# Side-chain changes in a minibinder against Family 453 from Thermoproteaceae

The target, Family 453 from Thermoproteaceae (possibly a single domain of it): MCVTKELLLRFYAEVNFSWRVMAHYRILATYGKPLDYYITEEPWRLYEVLEKAMGRHNAELMLRILSDWLSKNGCATTPEELKKILSNKNYWK

The starting binder, 78 residues long: SEEELIEKLVEKALKQAIETGLFDIKDTYDDGVKEGLSDEDIKEKVQEAILALIDNLGTILDAAEKSPDSFIWFYKQQ

This is the structural model for those sequences.
Amino acid sequence: MCVTKELLLRFYAEVNFSWRVMAHYRILATYGKPLDYYITEEPWRLYEVLEKAMGRHNAELMLRILSDWLSKNGCATTPEELKKILSNKNYWK
Amino acid sequence: SEEELIEKLVEKALKQAIETGLFDIKDTYDDGVKEGLSDEDIKEKVQEAILALIDNLGTILDAAEKSPDSFIWFYKQQ
């Protein structure tokens, strides 16, 4: 599996500023923790956290944006594969 | 000044959200056509994308009102 915490952190630093602002405030308001906490400590919950904090439409859009970015950065991944990876702890052990 | 930087960062966030939202709306429409969805189903999906954009703009404005200094902090985390 080419999806790594390091690559997700790099995406978070490079995603446009509006998404960083929105994700930060929504996730902090919903869970009391910032998005980068989930990237580093619980990446298998990232889809759940995005969906609950930002709504299903925004979560699916983020999957497409991240999938496109990963594919351009050496990690060809579909949104469907990415959703599974970010929803299942078994991918991260 | 710090106040001027905050205003510029809020404007930047709003402009980016609008740009992303417009692409999302277009992509939502195009994907619906490609999948062969009915006009009614495409309309519903496009409405969802429009509502998500409106909600995202509201989030940015709420953050600017409640935590304006955090725009500087978050900008520096790049």
């Amino acid at each position: 599996m080419c999806v790594t915490k390091e690559l997700l952190l790099r995406f978070y630093a490079e995603v446009n500023f509006s998404w960083r602002v929105m994700a930060h405030y929504r996730i902090l308001a919903t869970y009391g923790k910032p998005l980068d906490y989930y990237i580093t400590e619980e990446p298998w919950r990232l889809y759940e956290v995005l969906e609950k904090a930002m709504g299903r439409h925004n979560a699916e859009l983020m999957l497409r944006i991240l999938s496109d970015w990963l594919s351009k950065n050496g990690c060809a991944t579909t949104p469907e594969e990415l959703k599974k990876i970010l929803s299942n702890k078994n991918y991260w052990k | 000044s710090e106040e001027e930087l905050i205003e510029k960062l809020v404007e930047k966030a709003l402009k980016q959200a609008i740009e992303t939202g417009l692409f999302d709306i277009k992509d939502t429409y195009d994907d619906g056509v490609k999948e062969g969805l009915s006009d009614e189903d495409i309309k519903e999906k496009v409405q969802e994308a429009i509502l998500a954009l409106i909600d995202n703009l509201g989030t940015i404005l709420d953050a600017a009102e409640k935590s304006p200094d955090s725009f500087i902090w978050f900008y520096k985390q790049q």

The site was largely helical. Target F17 lay among binder L9, K12, A13 and Q16 from helix 1 and F71, F74 and Y75 from helix 3. Binder helix 2 ran past target M22, Y25, R26, H57 and N58, while binder D24 faced target H57, L61 and R64.

All structures and binding outcomes here were computed, and none was measured in the lab. Each trial modified the current lead, meaning the best design up to that point.

## Trial 1: A52→Y

Binder A52, on helix 2, rested against target H57. With A52→Y, predicted affinity fell sharply, and the starting design remained the current lead. No reliable bound arrangement emerged, so the new contacts were unknown. The tyrosine ring may have needed more room than this spot offered.

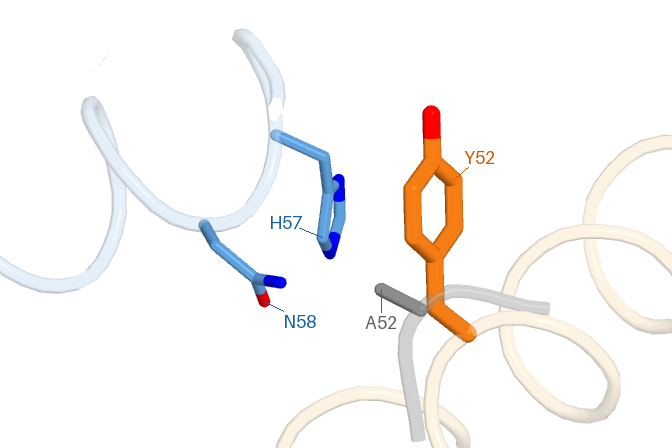
Binder A52→Y beside target H57 and N58, with the old side chain in gray, the new one in orange and target residues in blue. The close-ups each come from a single predicted structure, whose polar contacts are dashed; the discussion ignores those that don't recur across predictions.

## Trial 2: S70→N

Binder S70, on helix 3, had no consistent contact with the target. Once S70→N was made, the binder was expected to bind about equally well, and the change was not kept. Asparagine only grazed target H24, apparently adding too little contact to matter.

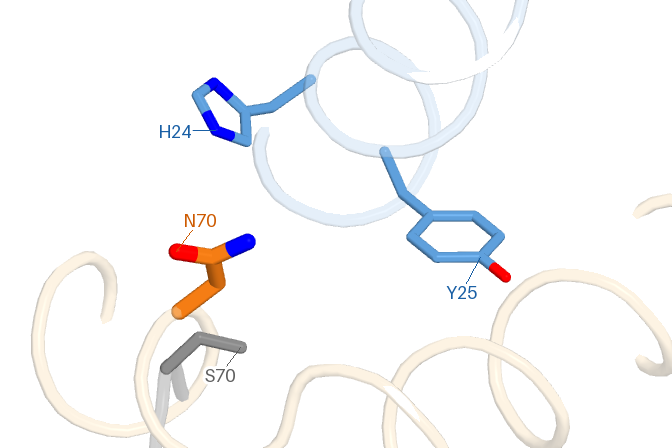
Binder S70→N with target H24 and Y25.

## Trial 3: A13→I

Binder A13, on helix 1, sat against target F17 and S18. The A13→I form was predicted to perform far worse than the current lead and was dropped. It could not be placed on the target with confidence. Alanine lets helices approach closely, and a larger, branched side chain probably obstructed that approach.

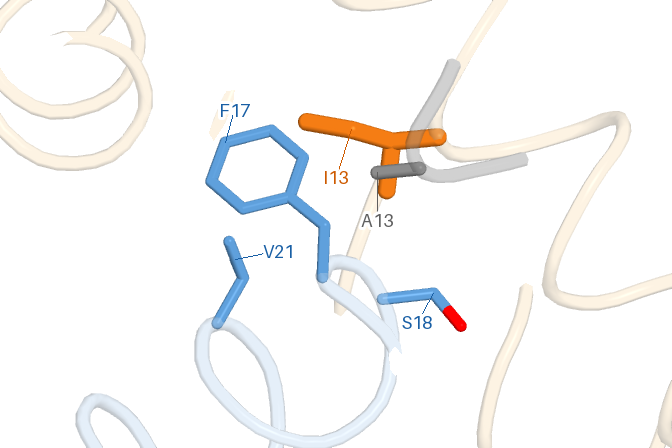
Binder A13→I with target F17, S18 and V21.

## Trial 4: F74→L

Binder F74, on helix 3, touched target F17, R20, V21 and H24. Through F74→L, computed affinity rose, and this variant became the current lead. Leucine stayed against V21 and H24, and a hydrogen bond involving backbone linked it to R20. Being smaller but still hydrophobic, it may have let the helix settle more comfortably.

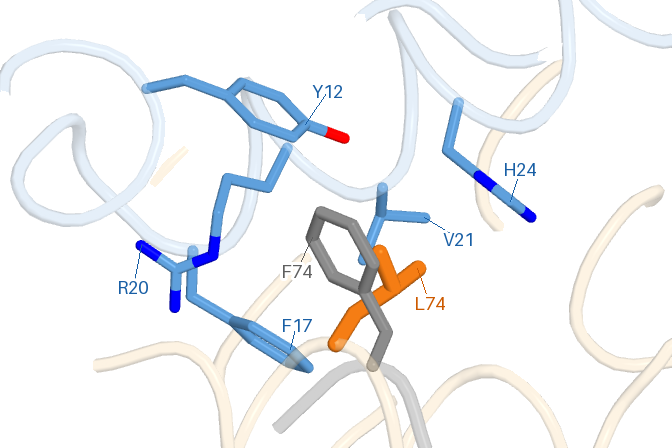
Binder F74→L among target Y12, F17, R20, V21 and H24.

## Trial 5: S70→L

Binder S70 still had no lasting partner on the target. Given S70→L, the binder was predicted to bind better, and the change joined L74 in the current lead. The leucine lay against target H24 and Y25. Its nonpolar surface likely suited those rings better than the short serine or the polar asparagine had.

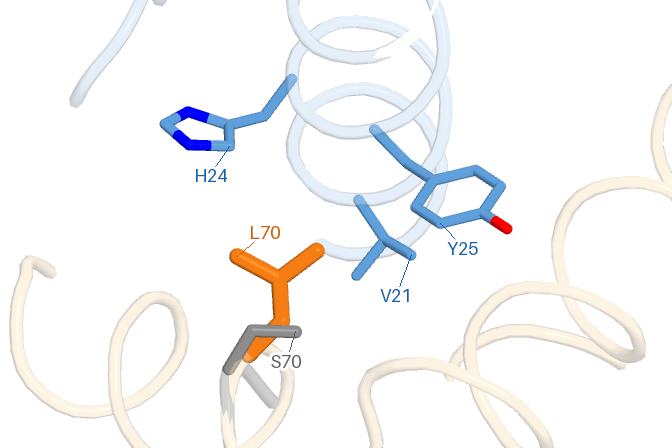
Binder S70→L near target V21, H24 and Y25.

## Trial 6: A52→N

Binder A52 leaned on target H57. In predicted binding, the A52→N form was on a par with the current lead, so alanine stayed. Asparagine preserved the H57 contact and added a hydrogen bond to target N58. It seemed to fit where tyrosine had not, though the new bond may only have repaid the cost of removing water from the amide.

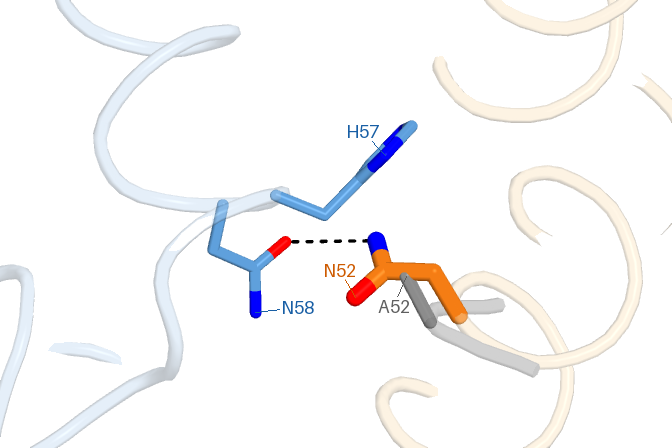
Binder A52→N beside target H57 and N58.

## Trial 7: D24→T/L74→Y

Binder D24, on helix 1, hydrogen-bonded to target H57 and touched L61, while binder L74 met target R20, V21 and H24. With D24→T/L74→Y, modelled affinity dropped steeply, and neither change was kept.

Threonine retained the L61 contact but lost the bond to H57. Tyrosine hydrogen-bonded to target Y12 and H24 and touched F17 and R20, but left V21. Elsewhere, binder Y75 lost target F17, and binder T59 reached target Y25. Either the missing carboxylate or the bulkier ring could have been responsible.

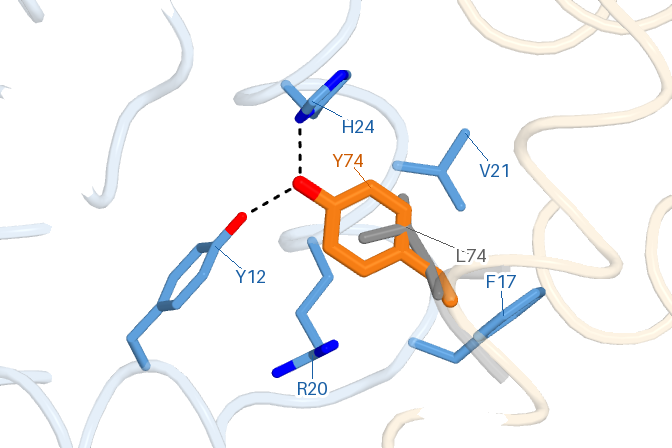
Binder L74→Y among target Y12, F17, R20, V21 and H24.

## Trial 8: N56→V/Q77→E

Binder N56, on helix 2, touched target M22 and hydrogen-bonded to N58. Binder Q77, on helix 3, only brushed target R20. Once N56→V/Q77→E was made, the binder was expected to bind better, and both changes entered the current lead.

Valine nestled against target W19 and M22, whereas glutamate made no stable contact. Binder A52 gained a backbone hydrogen bond to target N58, while binder K12, T20 and I60 lost their respective contacts with target F17, N16 and M22. A better hydrophobic fit at position 56 was a plausible reason, but neither change was tested alone.

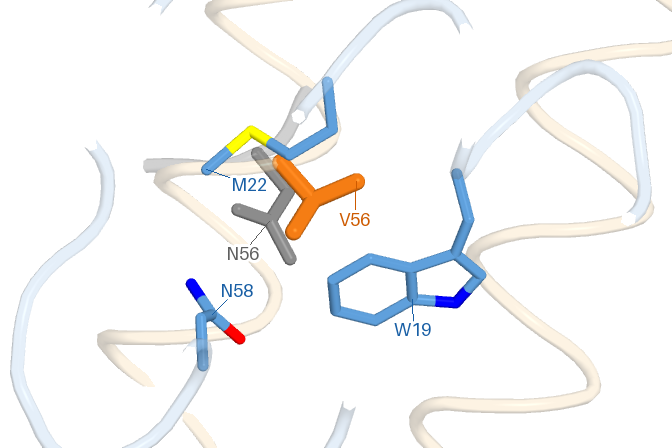
Binder N56→V with target W19, M22 and N58.

## Trial 9: D24→M

In the current lead, binder D24 hydrogen-bonded to target H57, touched L61 and formed a salt bridge with R64. The D24→M form was computed to bind far worse and was discarded.

Methionine kept only the L61 contact. Binder D27 took up a salt bridge with target R64, and binder K12 and T20 regained their earlier contacts, without making up the loss. This suggested that the polar interactions made from position 24 were hard to replace.

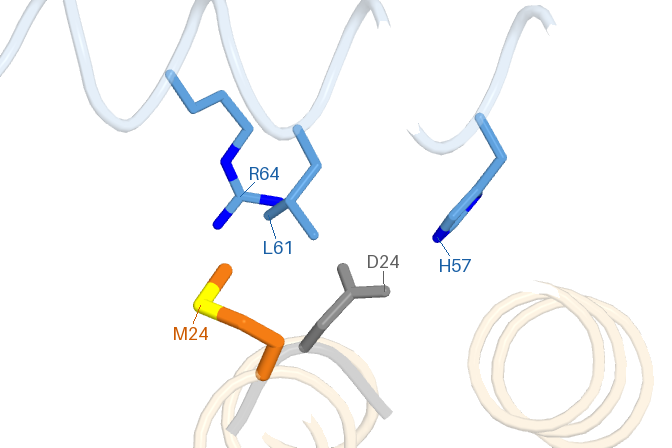
Binder D24→M facing target H57, L61 and R64.

## Trial 10: L74→R

Binder L74 lay against target V21 and H24 and had its backbone hydrogen bond with R20. Through L74→R, predicted affinity fell a long way, so leucine was retained.

Arginine kept the backbone bond and formed hydrogen bonds to target Y12 and H24. However, it gave up V21 and brought a positive charge close to target R20. Repulsion and lost hydrophobic packing probably outweighed the added bonds.

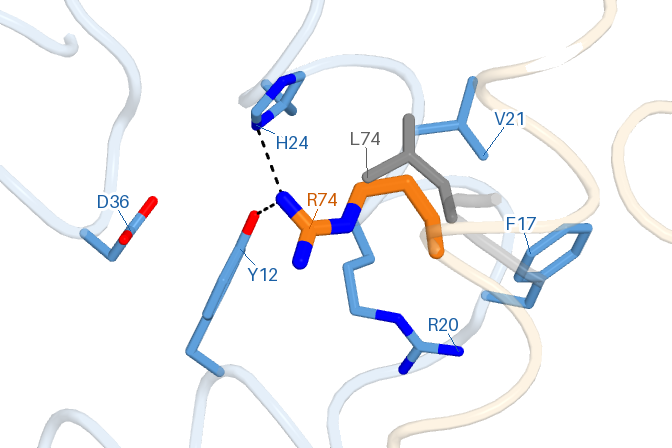
Binder L74→R with target Y12, F17, R20, V21, H24 and D36.

## Trial 11: D24→Q/F71→W

Binder D24 engaged target H57, L61 and R64, and binder F71, on helix 3, covered target F17 and V21. Given D24→Q/F71→W, the binder was expected to bind much less well, and the pair was rejected.

Tryptophan kept the same partners as phenylalanine, but glutamine held only L61. Among other shifts, binder T20 left target W19, and binder A52 lost its bond to target N58. The result was consistent with a need for aspartate at position 24, although a penalty from the larger ring could not be excluded.

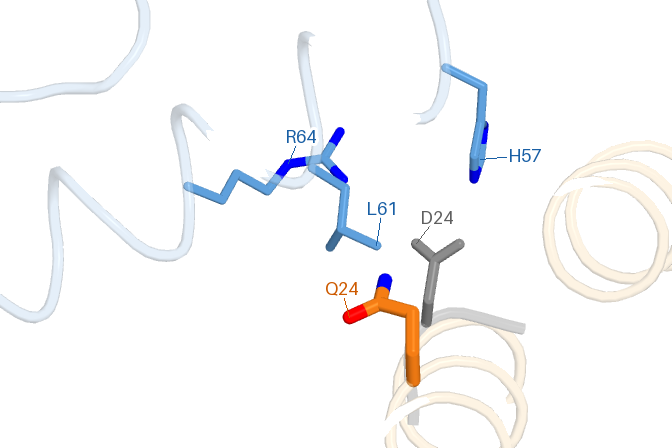
Binder D24→Q facing target H57, L61 and R64.

## Trial 12: D27→E

Binder D27, on helix 1, made no persistent contact with the target. The D27→E form was predicted to perform about as well as the current lead and was not adopted. Glutamate found no partner either, so lengthening the side chain at the same charge presumably altered little.

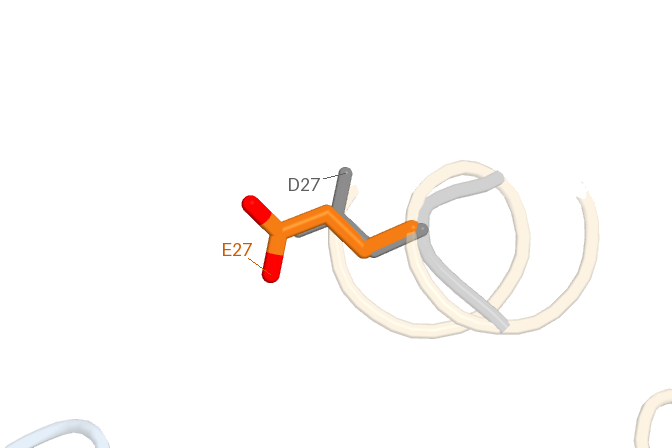
Binder D27→E, with no target residue near enough to be drawn.

## Trial 13: Y75→W/Q78→D

Binder Y75, on helix 3, touched target F17, and the terminal binder residue Q78 lay against target R20. With Y75→W/Q78→D, computed affinity fell, and the current lead stood.

Tryptophan still met F17, but aspartate did not hold R20 despite their opposite charges. Binder Q16 lost target N16, while binder T20 bonded to it and binder L70 touched target Y25. Aspartate may have been too short to reach, though its effect could not be separated from that of tryptophan.

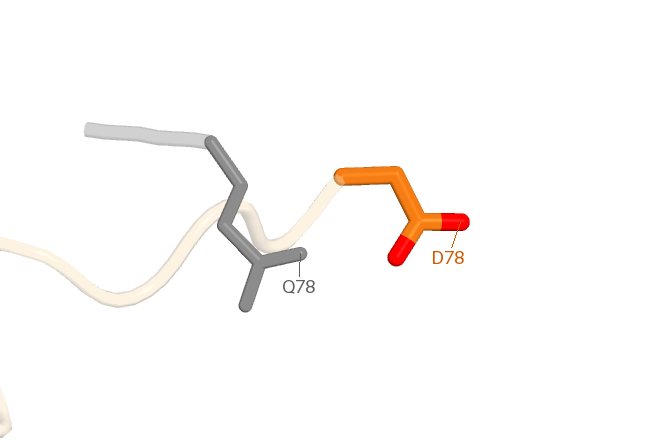
Binder Q78→D, with the old binder laid onto the new pose and no target residue close enough to appear.

## Trial 14: A63→F

Binder A63, on helix 2, touched target Y25. Once A63→F was made, the binder was predicted to bind about equally well, and alanine was kept.

Phenylalanine spread across target V21, H24 and Y25, and binder I60 and L74 also gained contacts. Meanwhile, binder L9 lost target F17 and binder L70 lost target H24. The ring seemed to redistribute the packing without a net benefit.

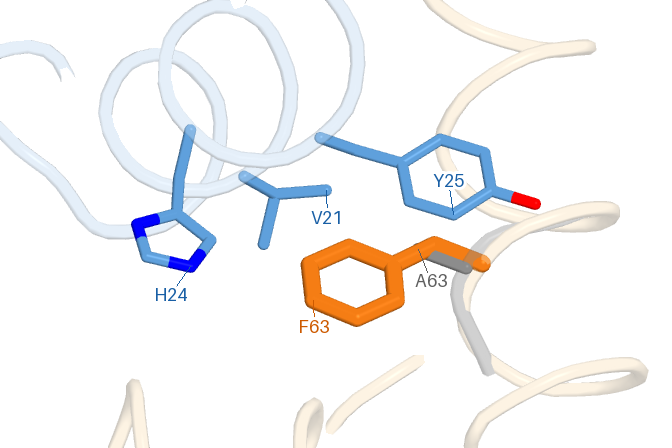
Binder A63→F with target V21, H24 and Y25.

## Trial 15: A13→L/V56→T

Binder A13 sat against target F17 and S18, and binder V56 against target W19 and M22. The A13→L/V56→T form fared far worse than the current lead in predicted binding and was set aside.

The modelled complex was too uncertain for its contacts to be read. Crowding at position 13 would agree with the earlier isoleucine result, but threonine also put a hydroxyl at a position facing hydrophobic residues, and either could have contributed.

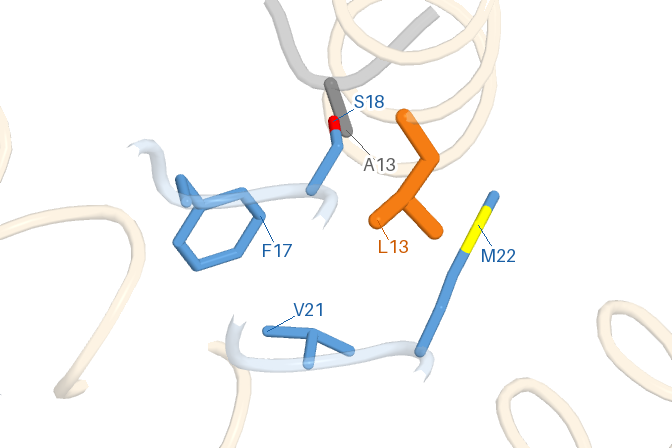
Binder A13→L with target F17, S18, V21 and M22.

## Trial 16: D62→E

Binder D62, on helix 2, lay against target Y25 and hydrogen-bonded to it. With D62→E, predicted affinity held roughly steady, and the change was not carried forward. Glutamate reproduced those interactions, suggesting that a carboxylate could reach the tyrosine from either side-chain length.

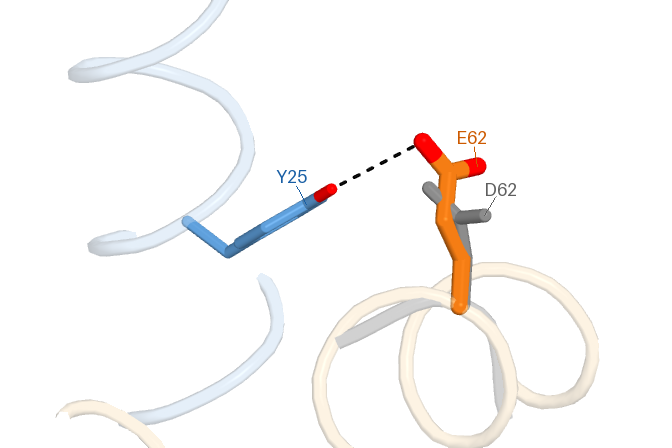
Binder D62→E beside target Y25.

## Trial 17: A52→N/S67→V

Binder A52 touched target H57 and had a backbone hydrogen bond with N58. Binder S67, in a loop, only skimmed target Y25. Given A52→N/S67→V, the binder was expected to bind far worse, and both changes were dropped.

Asparagine lay against H57 and N58 and hydrogen-bonded to the latter, while valine settled on Y25. These contacts did not explain the loss. A52→N had been neutral in trial 6, but that was before nearby binder position 56 became valine, so the blame could not be assigned to S67→V alone.

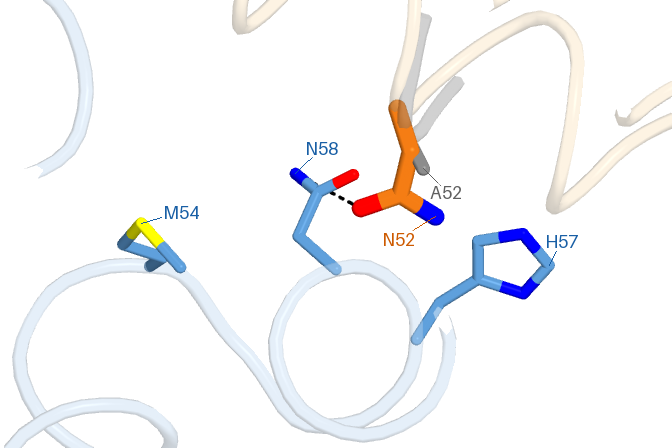
Binder A52→N near target M54, H57 and N58.

## The resulting design: N56→V/S70→L/F74→L/Q77→E

The best design overall was the one from trial 8: SEEELIEKLVEKALKQAIETGLFDIKDTYDDGVKEGLSDEDIKEKVQEAILALIDVLGTILDAAEKSPDLFIWLYKEQ

It was predicted to bind far better than the starting design, and its interface was modelled with confidence.

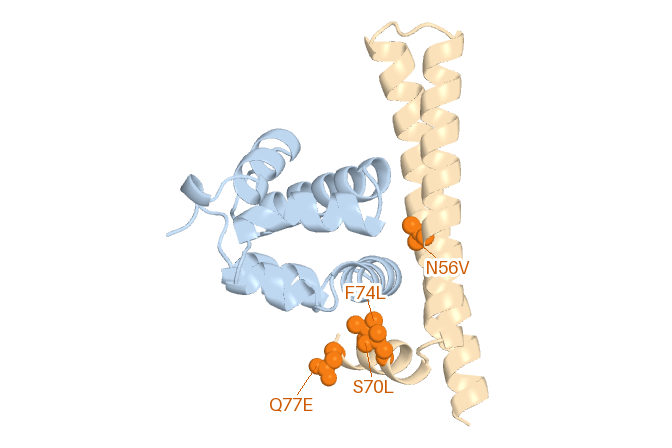
The whole final complex, with the target in pale blue, the binder in pale orange and the side chains that differ from the start as orange spheres.

## What this target wanted from a binder

The predictions favored a hydrophobic surround for target F17 and V21, supplied by binder L9, A13, F71, L74 and Y75, with a small alanine at position 13. Leucine was the best residue tried at binder positions 70 and 74, both beside target H24. Valine at binder position 56 covered target W19 and M22, although it was favored only as part of a pair with E77.

Among polar residues, the clearest preference was for binder D24, facing target H57 and R64. Binder Q16 bonded to the target backbone at F17 and S18, and binder D55 and T59 held target R26, but these positions were never varied. Binder positions 27 and 62 accepted either acidic residue, and position 63 accepted alanine or phenylalanine.

The predictions argued against enlarging binder A13, placing a bulky ring at position 52, removing the carboxylate at 24, or putting arginine at 74 next to target R20. They also disfavored the pairs Y75→W/Q78→D and A52→N/S67→V. Extra hydrogen bonds or broader contact did not by themselves ensure better predicted binding, which appeared to depend more on matching each side chain's size and polarity to its surroundings.